# Supplementary Note: Mutations in an Antibody Fv Directed at a Bacterial Polyketide Cyclase

The most distinctive residue of this site is a phenylalanine, held out on a loop where a binder can surround it. The target is a polyketide cyclase from the Bacteroidota/Chlorobiota group, possibly one domain of a longer protein. The binder is an antibody Fv with a heavy and a light chain. Everything below, structures and outcomes alike, was computed; no assay was run.

Target sequence: MNKSIKTEIIINASKEKVWNILTDFHNYPTWNPFIISIEGKLGKGEKLRNTLLSAGKKFVFKPAILSVVSYQYFDWLGRLFIPGIFDGHNSFEIDELSSYQVRLLHSEHFSGILSTYILKKIGNDTRNNFVSMNQAVKALAENKN

Starting design: VH: DVQLQESGPSLVKPSQTLSLTCSVTGDDVNNVFLSWIRKFPGNRLEYMGYVYGDILEIYNPSLKSRISITRDTSKNQYYLDLNSVTTEDTATYYCANMDTGYWGQGTLVTVSA VL: DIVLTQSPATLSVTPGNSVSLSCRASQSVGSFLHWYQQKSHESPRLLIKAASTRASGIPSRFSGSGSGTDFTLSINSVETEDFGMYFCQQVGSVLPTFGGGTKLEIK

Structure prediction before any mutation:
């Protein structure tokens, strides 16, 4: 089974605007249909508390940020349980195509001994949630309001 | 901190269903990696099954036709049902949080006529 | 099922001395092995998680080592409060399993 979800979207906005939307964790509840809150700070080693909404249900996980490259990339490693049971490496990459257009790559690789069992239950919903979040970022970034 | 406490009958007759409750305080039951584990006379431990929200529901194959683990989110409780018990099901039953390694106090259940 | 074999079954020690308890797995569990202590009339208490990480509040005289199939719990300078049962548990497979235990008793 493929243990990766890879999505991308073209956004007609500057990399700075897309970056600011993605990294303004305090505002996630106002726009993000999937990650409805993030508590914590952007920084290598910082621990976050993320609340997800999927299929009408809330889930909490507590990832650690692995790296931050301003206006280009950040990622985190989330786990539901002790390490090695169900781990998710989530990344956001902004590929600048021009000063007014970027490609946002939003990916996650899952690992751990229960990953096959858990992905069988939530894999399709998770992919759909990534697509919905990507569309919300695009809508917000391209809106002049 | 998450706290766990087992409750239920101490005596069950053979062929009946053993029903136990695990009361959870300190977090929502849906966020607790809940396990049922039993200890037989003679100190043998057996992992009966575990659940996490709607994502995980794993039972020991030796028990799979007799066991269910359910929950009531309004009461913040998990339940163990073990059908068709025999005297070999006599044990101390624990609920445990697999993520933290915390176990409840345990409850001794004797199966006898 | 992954079978965990603990040895010895009983270990007698004079307080102040050091001991090592063995746990062997029938197949590799990586580092996904926990150690528990259980005293009479008490619930198991997590000592070591993931082979070598002490659980919160556990004295430094307890340490764990090993990976794959061979694991060791070490207790330096055993204290009278340390006597009781010790269990290993693997969480490296879908169904966790326990070892048969080692009884640590006063010599």
């Amino acid at each position: 089974m493929n243990k990766s979800i890879k999505t991308e979207i073209i956004i007609n906005a500057s990399k700075e605007k897309v970056w600011n939307i993605l990294t303004d964790f305090h505002n996630y509840p106002t726009w993000n249909p999937f990650i409805i809150s993030i508590e914590g700070k952007l920084g290598k080693g910082e621990k976050l508390r993320n609340t997800l909404l999927s299929a009408g249900k809330k889930f909490v996980f507590k990832p650690a940020i692995l790296s931050v490259v301003s206006y280009q990339y950040f990622d985190w490693l989330g786990r539901l349980f002790i390490p090695g049971i169900f781990d998710g490496h989530n990344s956001f990459e902004i590929d600048e195509l021009s000063s007014y257009q970027v490609r946002l790559l939003h990916s996650e690789h899952f690992s751990g001994i229960l990953s096959t069992y858990i992905l069988k239950k939530i894999g399709n919903d998770t992919r759909n949630n990534f697509v919905s979040m990507n569309q919300a970022v695009k809508a917000l970034a391209e809106n002049k309001n | 901190d998450v706290q766990l406490q087992e409750s239920g009958p101490s005596l069950v007759k053979p062929s009946q269903t053993l029903s136990l409750t695990c009361s959870v305080t300190g977090d929502d039951v849906n966020n607790v990696f809940l396990s049922w584990i039993r200890k037989f006379p003679g100190n043998r431990l057996e992992y009966m099954g575990y659940v996490y929200g709607d994502i995980l529901e794993i039972y020991n194959p030796s028990l799979k036709s007799r066991i269910s683990i359910t929950r009531d989110t309004s009461k913040n409780q998990y339940y163990l049902d073990l059908n068709s018990v025999t005297t070999e099901d006599t044990a101390t039953y624990y609920c445990a949080n697999m993520d933290t390694g915390y176990w409840g106090q345990g409850t001794l259940v004797t199966v006898s006529a | 099922d992954i079978v965990l074999t603990q040895s010895p079954a009983t270990l007698s020690v004079t307080p102040g001395n050091s001991v090592s308890l063995s746990c062997r797995a029938s197949q590799s569990v990586g580092s996904f092995l926990h150690w528990y202590q259980q005293k009479s009339h008490e619930s198991p208490r997590l000592l070591i998680k993931a082979a070598s990480t002490r659980a919160s509040g556990i004295p430094s005289r307890f340490s764990g080592s090993g990976s794959g199939t061979d694991f060791t719990l070490s207790i330096n300078s055993v204290e009278t409060e340390d006597f009781g049962m010790y269990f290993c548990q693997q969480v490296g497979s879908v169904l966790p399993t326990f070892g048969g235990g080692t009884k640590l008793e006063i010599k």

Residues are numbered sequentially along each chain, not by an antibody scheme. Those labelled heavy or light belong to the binder; the others belong to the target.

The phenylalanine is Phe81. Beside it lie Leu80, Ile82, Pro83, Gly84 and Ile85, with Ile113 and Leu114 on a second loop. A helix supplies Tyr117, Ile118, Lys121 and Ile122, and a strand edge supplies Lys57, Lys58 and Phe59. The site is therefore largely greasy, with a positively charged rim.

In the starting model, heavy Phe33, Tyr52, Leu56 and Asp99 all met Phe81. Heavy Ile55 reached Phe59 and the helix, heavy Ile58 covered Tyr117, and heavy Asp54 paired with Lys57. Light Phe32 lay against Pro83 and Gly84, and light Val94 against Leu114 and Tyr117.

Each mutant below was built on the current lead, the best design up to that point, and compared with it.

## Heavy G53L and heavy D54W

Both mutations fell in CDR-H2, facing the strand edge. Heavy Gly53 had no lasting contact with the target, while heavy Asp54 formed a salt bridge with Lys57. The double mutant showed a predicted gain and became the current lead. Heavy Leu53 now rested on Phe59, and heavy Trp54 covered both Lys57 and Phe59. The salt bridge was lost, but added hydrophobic and aromatic surface probably more than compensated. The two mutations were not separated.

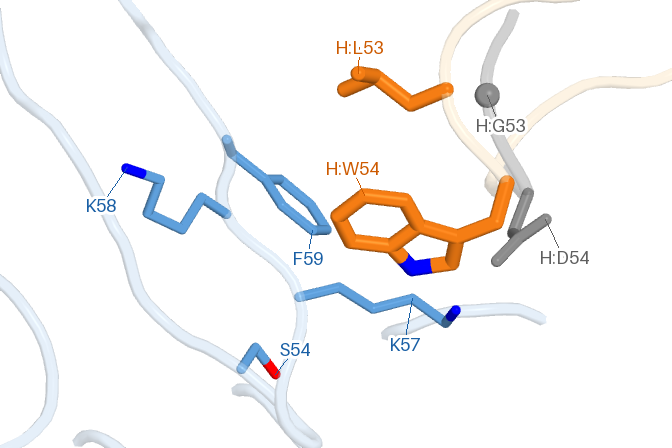
Close-up of heavy G53L and D54W with target residues Ser54, Lys57, Lys58 and Phe59; old side chains are gray, new ones orange and the target's residues blue. Throughout, dashed lines are the polar contacts of just the one model drawn; the text counts only contacts that most of the models share.

## Heavy L53V and light V94W

Heavy Leu53 lay against Phe59. Light Val94, in CDR-L3, lay against Leu114 on the other side of the interface. Together, the mutations were expected to reduce affinity severely, and the current lead was kept. The model gave no reliable placement for this mutant, so its contacts cannot be read. Tryptophan is much larger than valine and may not have fitted at light 94, but the pair leaves the blame unassigned.

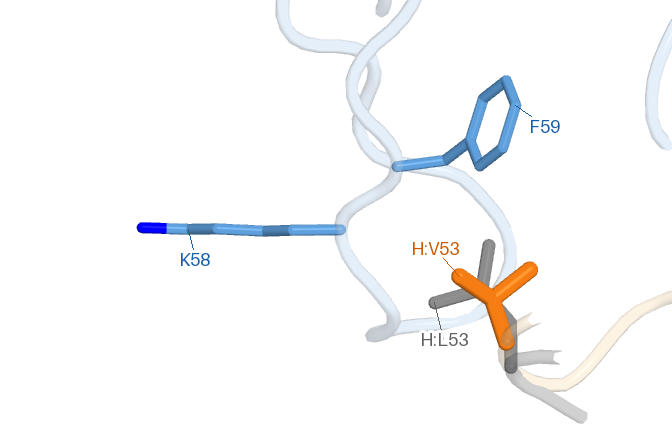
Close-up of heavy L53V with target residues Lys58 and Phe59.

## Heavy D27E and heavy F33L

Both positions are in CDR-H1. Heavy Asp27 formed a salt bridge with Lys62, at the edge of the site, and heavy Phe33 sat against Phe81. The double mutant was predicted to be harmless, with no real change in either direction, and was not carried forward. Heavy Glu27 kept the salt bridge and heavy Leu33 kept its hold on Phe81. Each replacement preserved the character of the original, acidic in one case and hydrophobic in the other, which plausibly explains the neutral result.

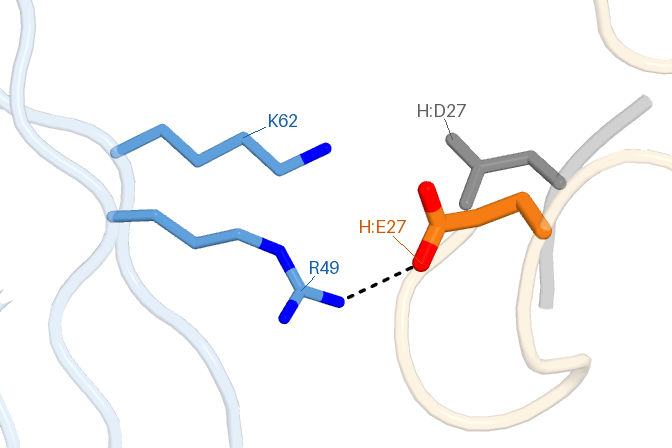
Close-up of heavy D27E with target residues Arg49 and Lys62.

## Heavy L56I and heavy D99Y

Heavy Leu56, central in CDR-H2, touched Phe81, Tyr117 and Ile118. Heavy Asp99, in CDR-H3, made only marginal contact with Phe81. This pair was predicted to be helpful and became the current lead. Heavy Ile56 kept the same three neighbors, while heavy Tyr99 spread over Phe81, Ile82 and Ile85. The backbone of heavy Glu57 also gained a hydrogen bond to Tyr117, although the heavy Asp27 salt bridge with Lys62 disappeared. An aromatic ring probably suits this greasy loop better than a charged carboxylate, but the two mutations were tested only together.

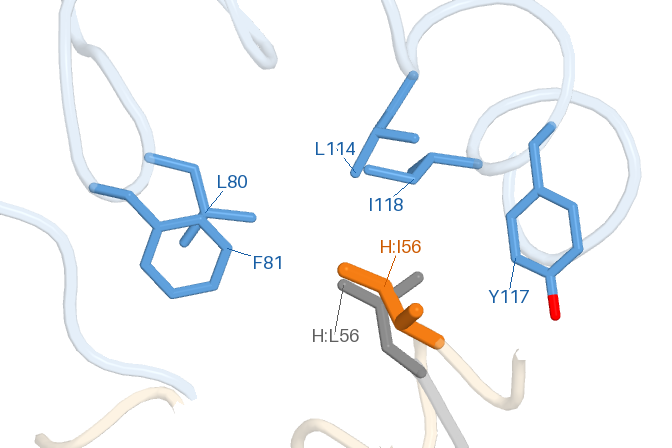
Close-up of heavy L56I with target residues Leu80, Phe81, Leu114, Tyr117 and Ile118.

## Heavy Y50M and light G92E

Heavy Tyr50, in CDR-H2, brushed Leu114, and light Gly92, in CDR-L3, brushed Ile113. A large predicted loss followed, and the current lead stood. No dependable pose emerged, so no new contacts can be described. Placing a negative charge near Ile113 is a plausible cause, since glutamate is poorly suited to hydrophobic surroundings. The part played by heavy Y50M remains unknown.

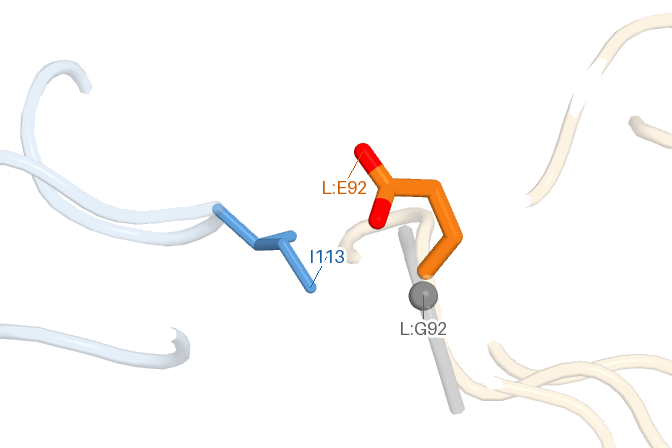
Close-up of light G92E, laid onto the earlier design's pose, with target residue Ile113.

## Light V91I and light L95H

Both mutations were in CDR-L3. Light Val91 lightly touched Ile85 and Ile113, and light Leu95 had no lasting contact with the target. The double mutant was expected to enhance affinity and became the current lead. Light Ile91 added a slight touch on Ile82, while light His95 still met nothing on the target. Elsewhere, heavy Ile55 lost Ile118 and light Phe32 lost Ile85. These contacts do not account for the gain, and neither mutation can be credited with it.

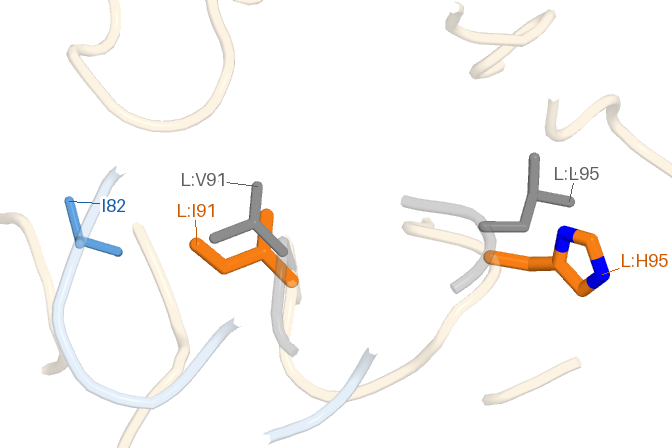
Close-up of light V91I and L95H with target residue Ile82.

## Heavy I55T and heavy I58T

Heavy Ile55 made slight contacts with Leu80, Tyr117, Ile118, Lys121 and Ile122, and heavy Ile58 lay against Tyr117. Replacing both with threonine was predicted to be strongly harmful, and the current lead was retained. The binder shifted in its pose. The side chain of heavy Thr55 formed a hydrogen bond to the backbone of Lys121, and heavy Thr58 formed one to Tyr117. Those polar contacts apparently did not repay the hydrophobic surface given up, though the pair does not show which position mattered more.

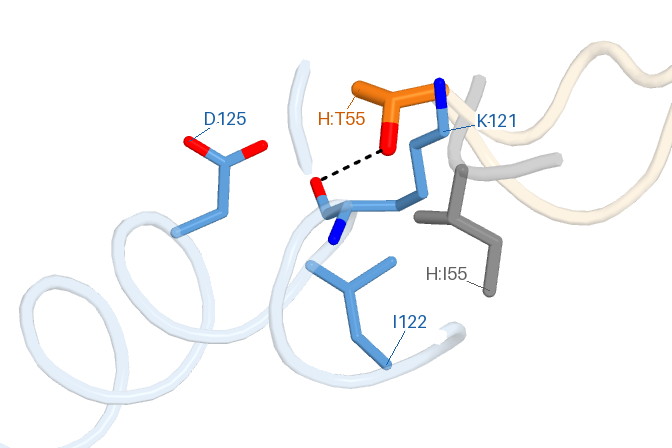
Close-up of heavy I55T, with the old binder laid onto the new pose, and target residues Lys121, Ile122 and Asp125.

## Heavy F33V

Heavy Phe33, still present in the current lead, lay against Phe81. Valine in its place, tested alone, brought a predicted gain, and this mutant became the current lead. Heavy Val33 still touched Phe81. Heavy Ile55 regained Ile118, and light Phe32 regained Ile85. A smaller hydrophobic side chain evidently sufficed here, and it may have let the neighboring loops settle closer, although the contacts do not prove this.

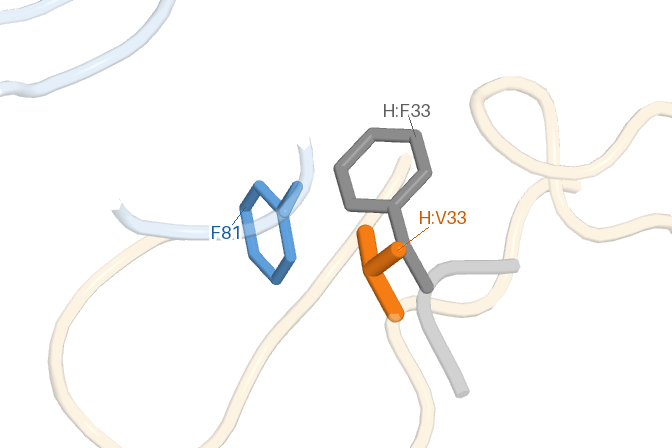
Close-up of heavy F33V with target residue Phe81.

## Heavy I55Y and light G92L

Heavy Ile55 lay against Ile118 on the target helix, and light Gly92 grazed Ile113. The double mutant carried a large predicted loss, leaving the current lead in place. Its pose could not be trusted, so there are no contacts to compare. Both new side chains are bulkier than the ones they replaced, and crowding is a reasonable suspicion, but either mutation could be responsible.

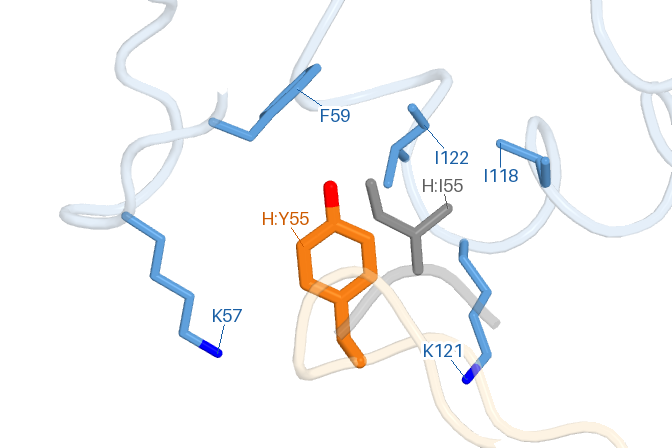
Close-up of heavy I55Y, laid onto the earlier design's pose, with target residues Lys57, Phe59, Ile118, Lys121 and Ile122.

## Heavy I58S

Heavy Ile58 covered Tyr117 at the end of CDR-H2. Changed to serine on its own, it was expected to reduce affinity, and the current lead did not change. Heavy Ser58 had no lasting contact with the target. Heavy Ile56 and light Val94 moved onto Tyr117 instead, and light Val94 gave up Leu114. Serine is small and polar, so it probably could not replace the hydrophobic cover that isoleucine gave the tyrosine.

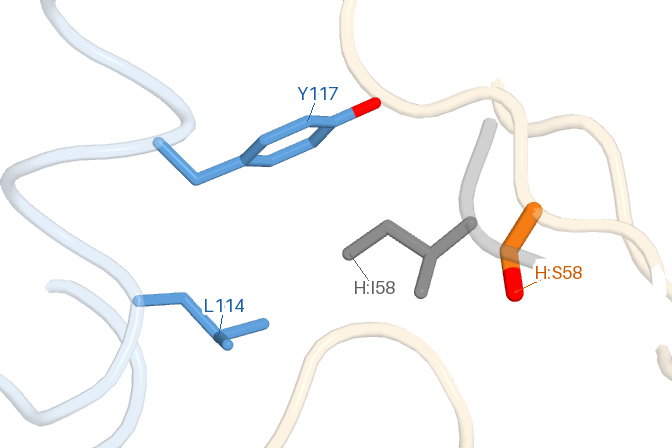
Close-up of heavy I58S with target residues Leu114 and Tyr117.

## Heavy Y99N

Heavy Tyr99 lay across Phe81, Ile82 and Ile85. Asparagine, introduced alone, was predicted to be severely harmful, and the current lead was kept. Heavy Asn99 held on to Phe81 but lost both isoleucines, and heavy Tyr52 came away from Phe81. New contacts formed elsewhere, including heavy Val33 with Leu80 and light Phe32 with Pro83, without rescuing the prediction. The likely reason is the loss of a broad aromatic side chain from a hydrophobic patch.

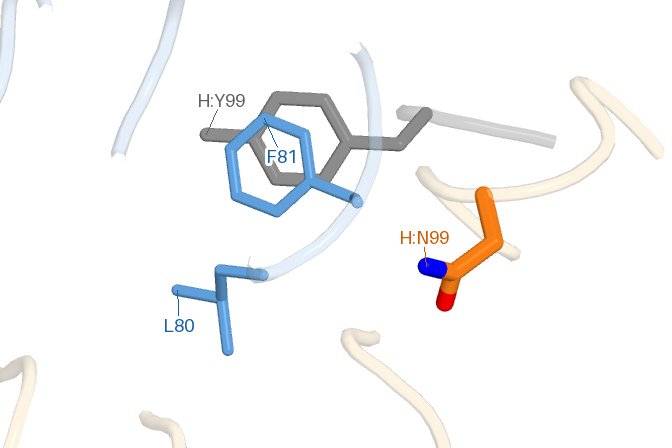
Close-up of heavy Y99N, with the old binder laid onto the new pose, and target residues Leu80 and Phe81.

## Heavy E57Y and light I91W

Heavy Glu57 met Tyr117 through a backbone hydrogen bond, and light Ile91 made slight contacts with Ile82, Ile85 and Ile113. This pair gave a large predicted loss, and the current lead stayed as it was. Heavy Tyr57 kept the backbone hydrogen bond. Light Trp91 lay firmly against Phe81 and Ile85, yet light Phe32 lost Ile85. The larger indole may have displaced that neighbor, but the contacts do not fully explain so large a drop, and the mutations were not separated.

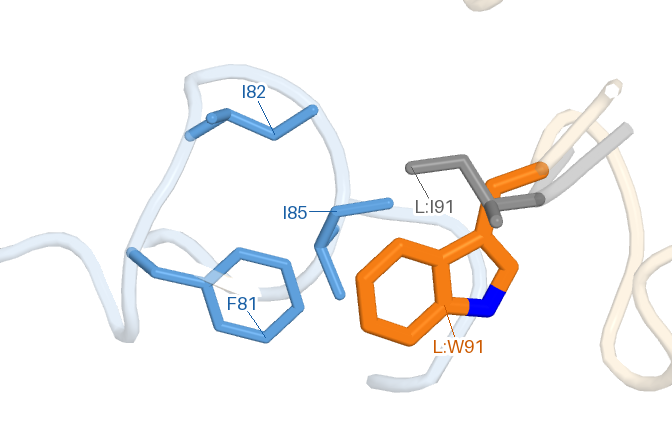
Close-up of light I91W with target residues Phe81, Ile82 and Ile85.

## Light V94A

Light Val94 rested on Leu114. Alanine, tested alone, was predicted to be harmful, and the current lead was retained. Light Ala94 made only a faint contact with Leu114. The shorter side chain probably left part of that leucine uncovered.

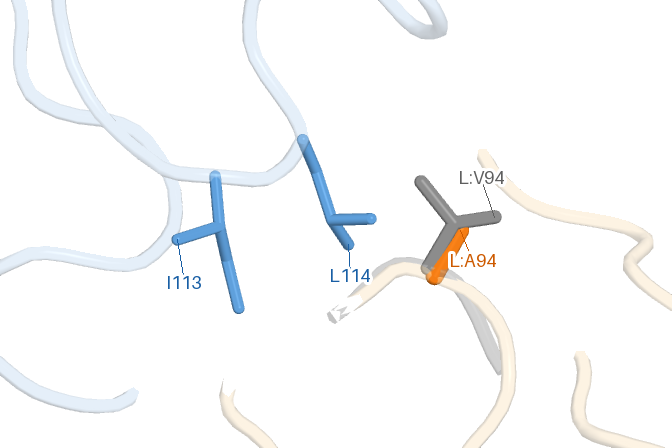
Close-up of light V94A with target residues Ile113 and Leu114.

## Light I91L

Light Ile91 lightly touched Ile82, Ile85 and Ile113. Leucine in its place made no appreciable difference to the prediction, and the mutant was not carried forward. Light Leu91 still grazed Ile85 and Ile113 but no longer reached Ile82. The two side chains are equal in size and similarly hydrophobic, which fits the neutral outcome.

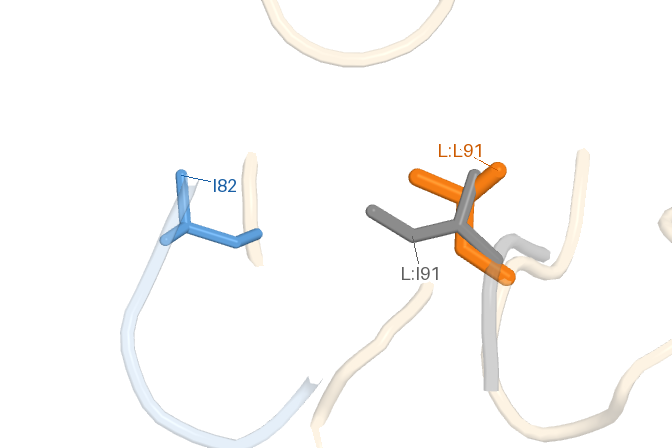
Close-up of light I91L with target residue Ile82.

## The final design

The last current lead, the heavy F33V mutant, was the best design overall. It carries heavy F33V, G53L, D54W, L56I and D99Y, with light V91I and L95H, and was predicted to be far better than the starting design.

Final design: VH: DVQLQESGPSLVKPSQTLSLTCSVTGDDVNNVVLSWIRKFPGNRLEYMGYVYLWIIEIYNPSLKSRISITRDTSKNQYYLDLNSVTTEDTATYYCANMYTGYWGQGTLVTVSA VL: DIVLTQSPATLSVTPGNSVSLSCRASQSVGSFLHWYQQKSHESPRLLIKAASTRASGIPSRFSGSGSGTDFTLSINSVETEDFGMYFCQQIGSVHPTFGGGTKLEIK

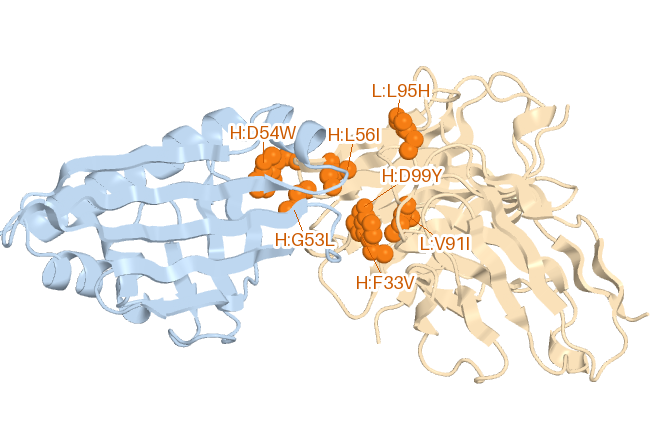
The whole final complex, target pale blue and binder pale orange, with the side chains that differ from the start shown as orange spheres.

## What this target wants from a binder

The predictions favor a largely hydrophobic binding surface centered on Phe81. Heavy 99 should be a broad aromatic: tyrosine covered Phe81, Ile82 and Ile85, and asparagine alone was strongly unfavorable. Heavy 33 needs only a modest hydrophobic side chain, with valine preferred over phenylalanine. Heavy 56 served well as isoleucine in the final model, though its own contribution was never isolated.

Along the helix, heavy 58 should stay isoleucine to cover Tyr117; serine alone was unfavorable, and threonine failed as part of a pair. Isoleucine also looks best at heavy 55, but both alternatives there, threonine and tyrosine, were tested only alongside another mutation.

At the strand edge, leucine at heavy 53 and tryptophan at heavy 54 are favored as a pair over glycine and the aspartate that bridged Lys57. A salt bridge to a rim lysine therefore seems dispensable.

On the light chain, position 94 favors valine, since alanine covered Leu114 too weakly and tryptophan failed in a pair. Isoleucine and leucine appear interchangeable at 91, while tryptophan there is a risk. Glycine at 92 is the cautious choice, as glutamate and leucine both appeared in failed pairs. In general, the predictions advise against putting polar or charged side chains where the site is greasy, and against adding bulk to the light-chain loop without testing it alone.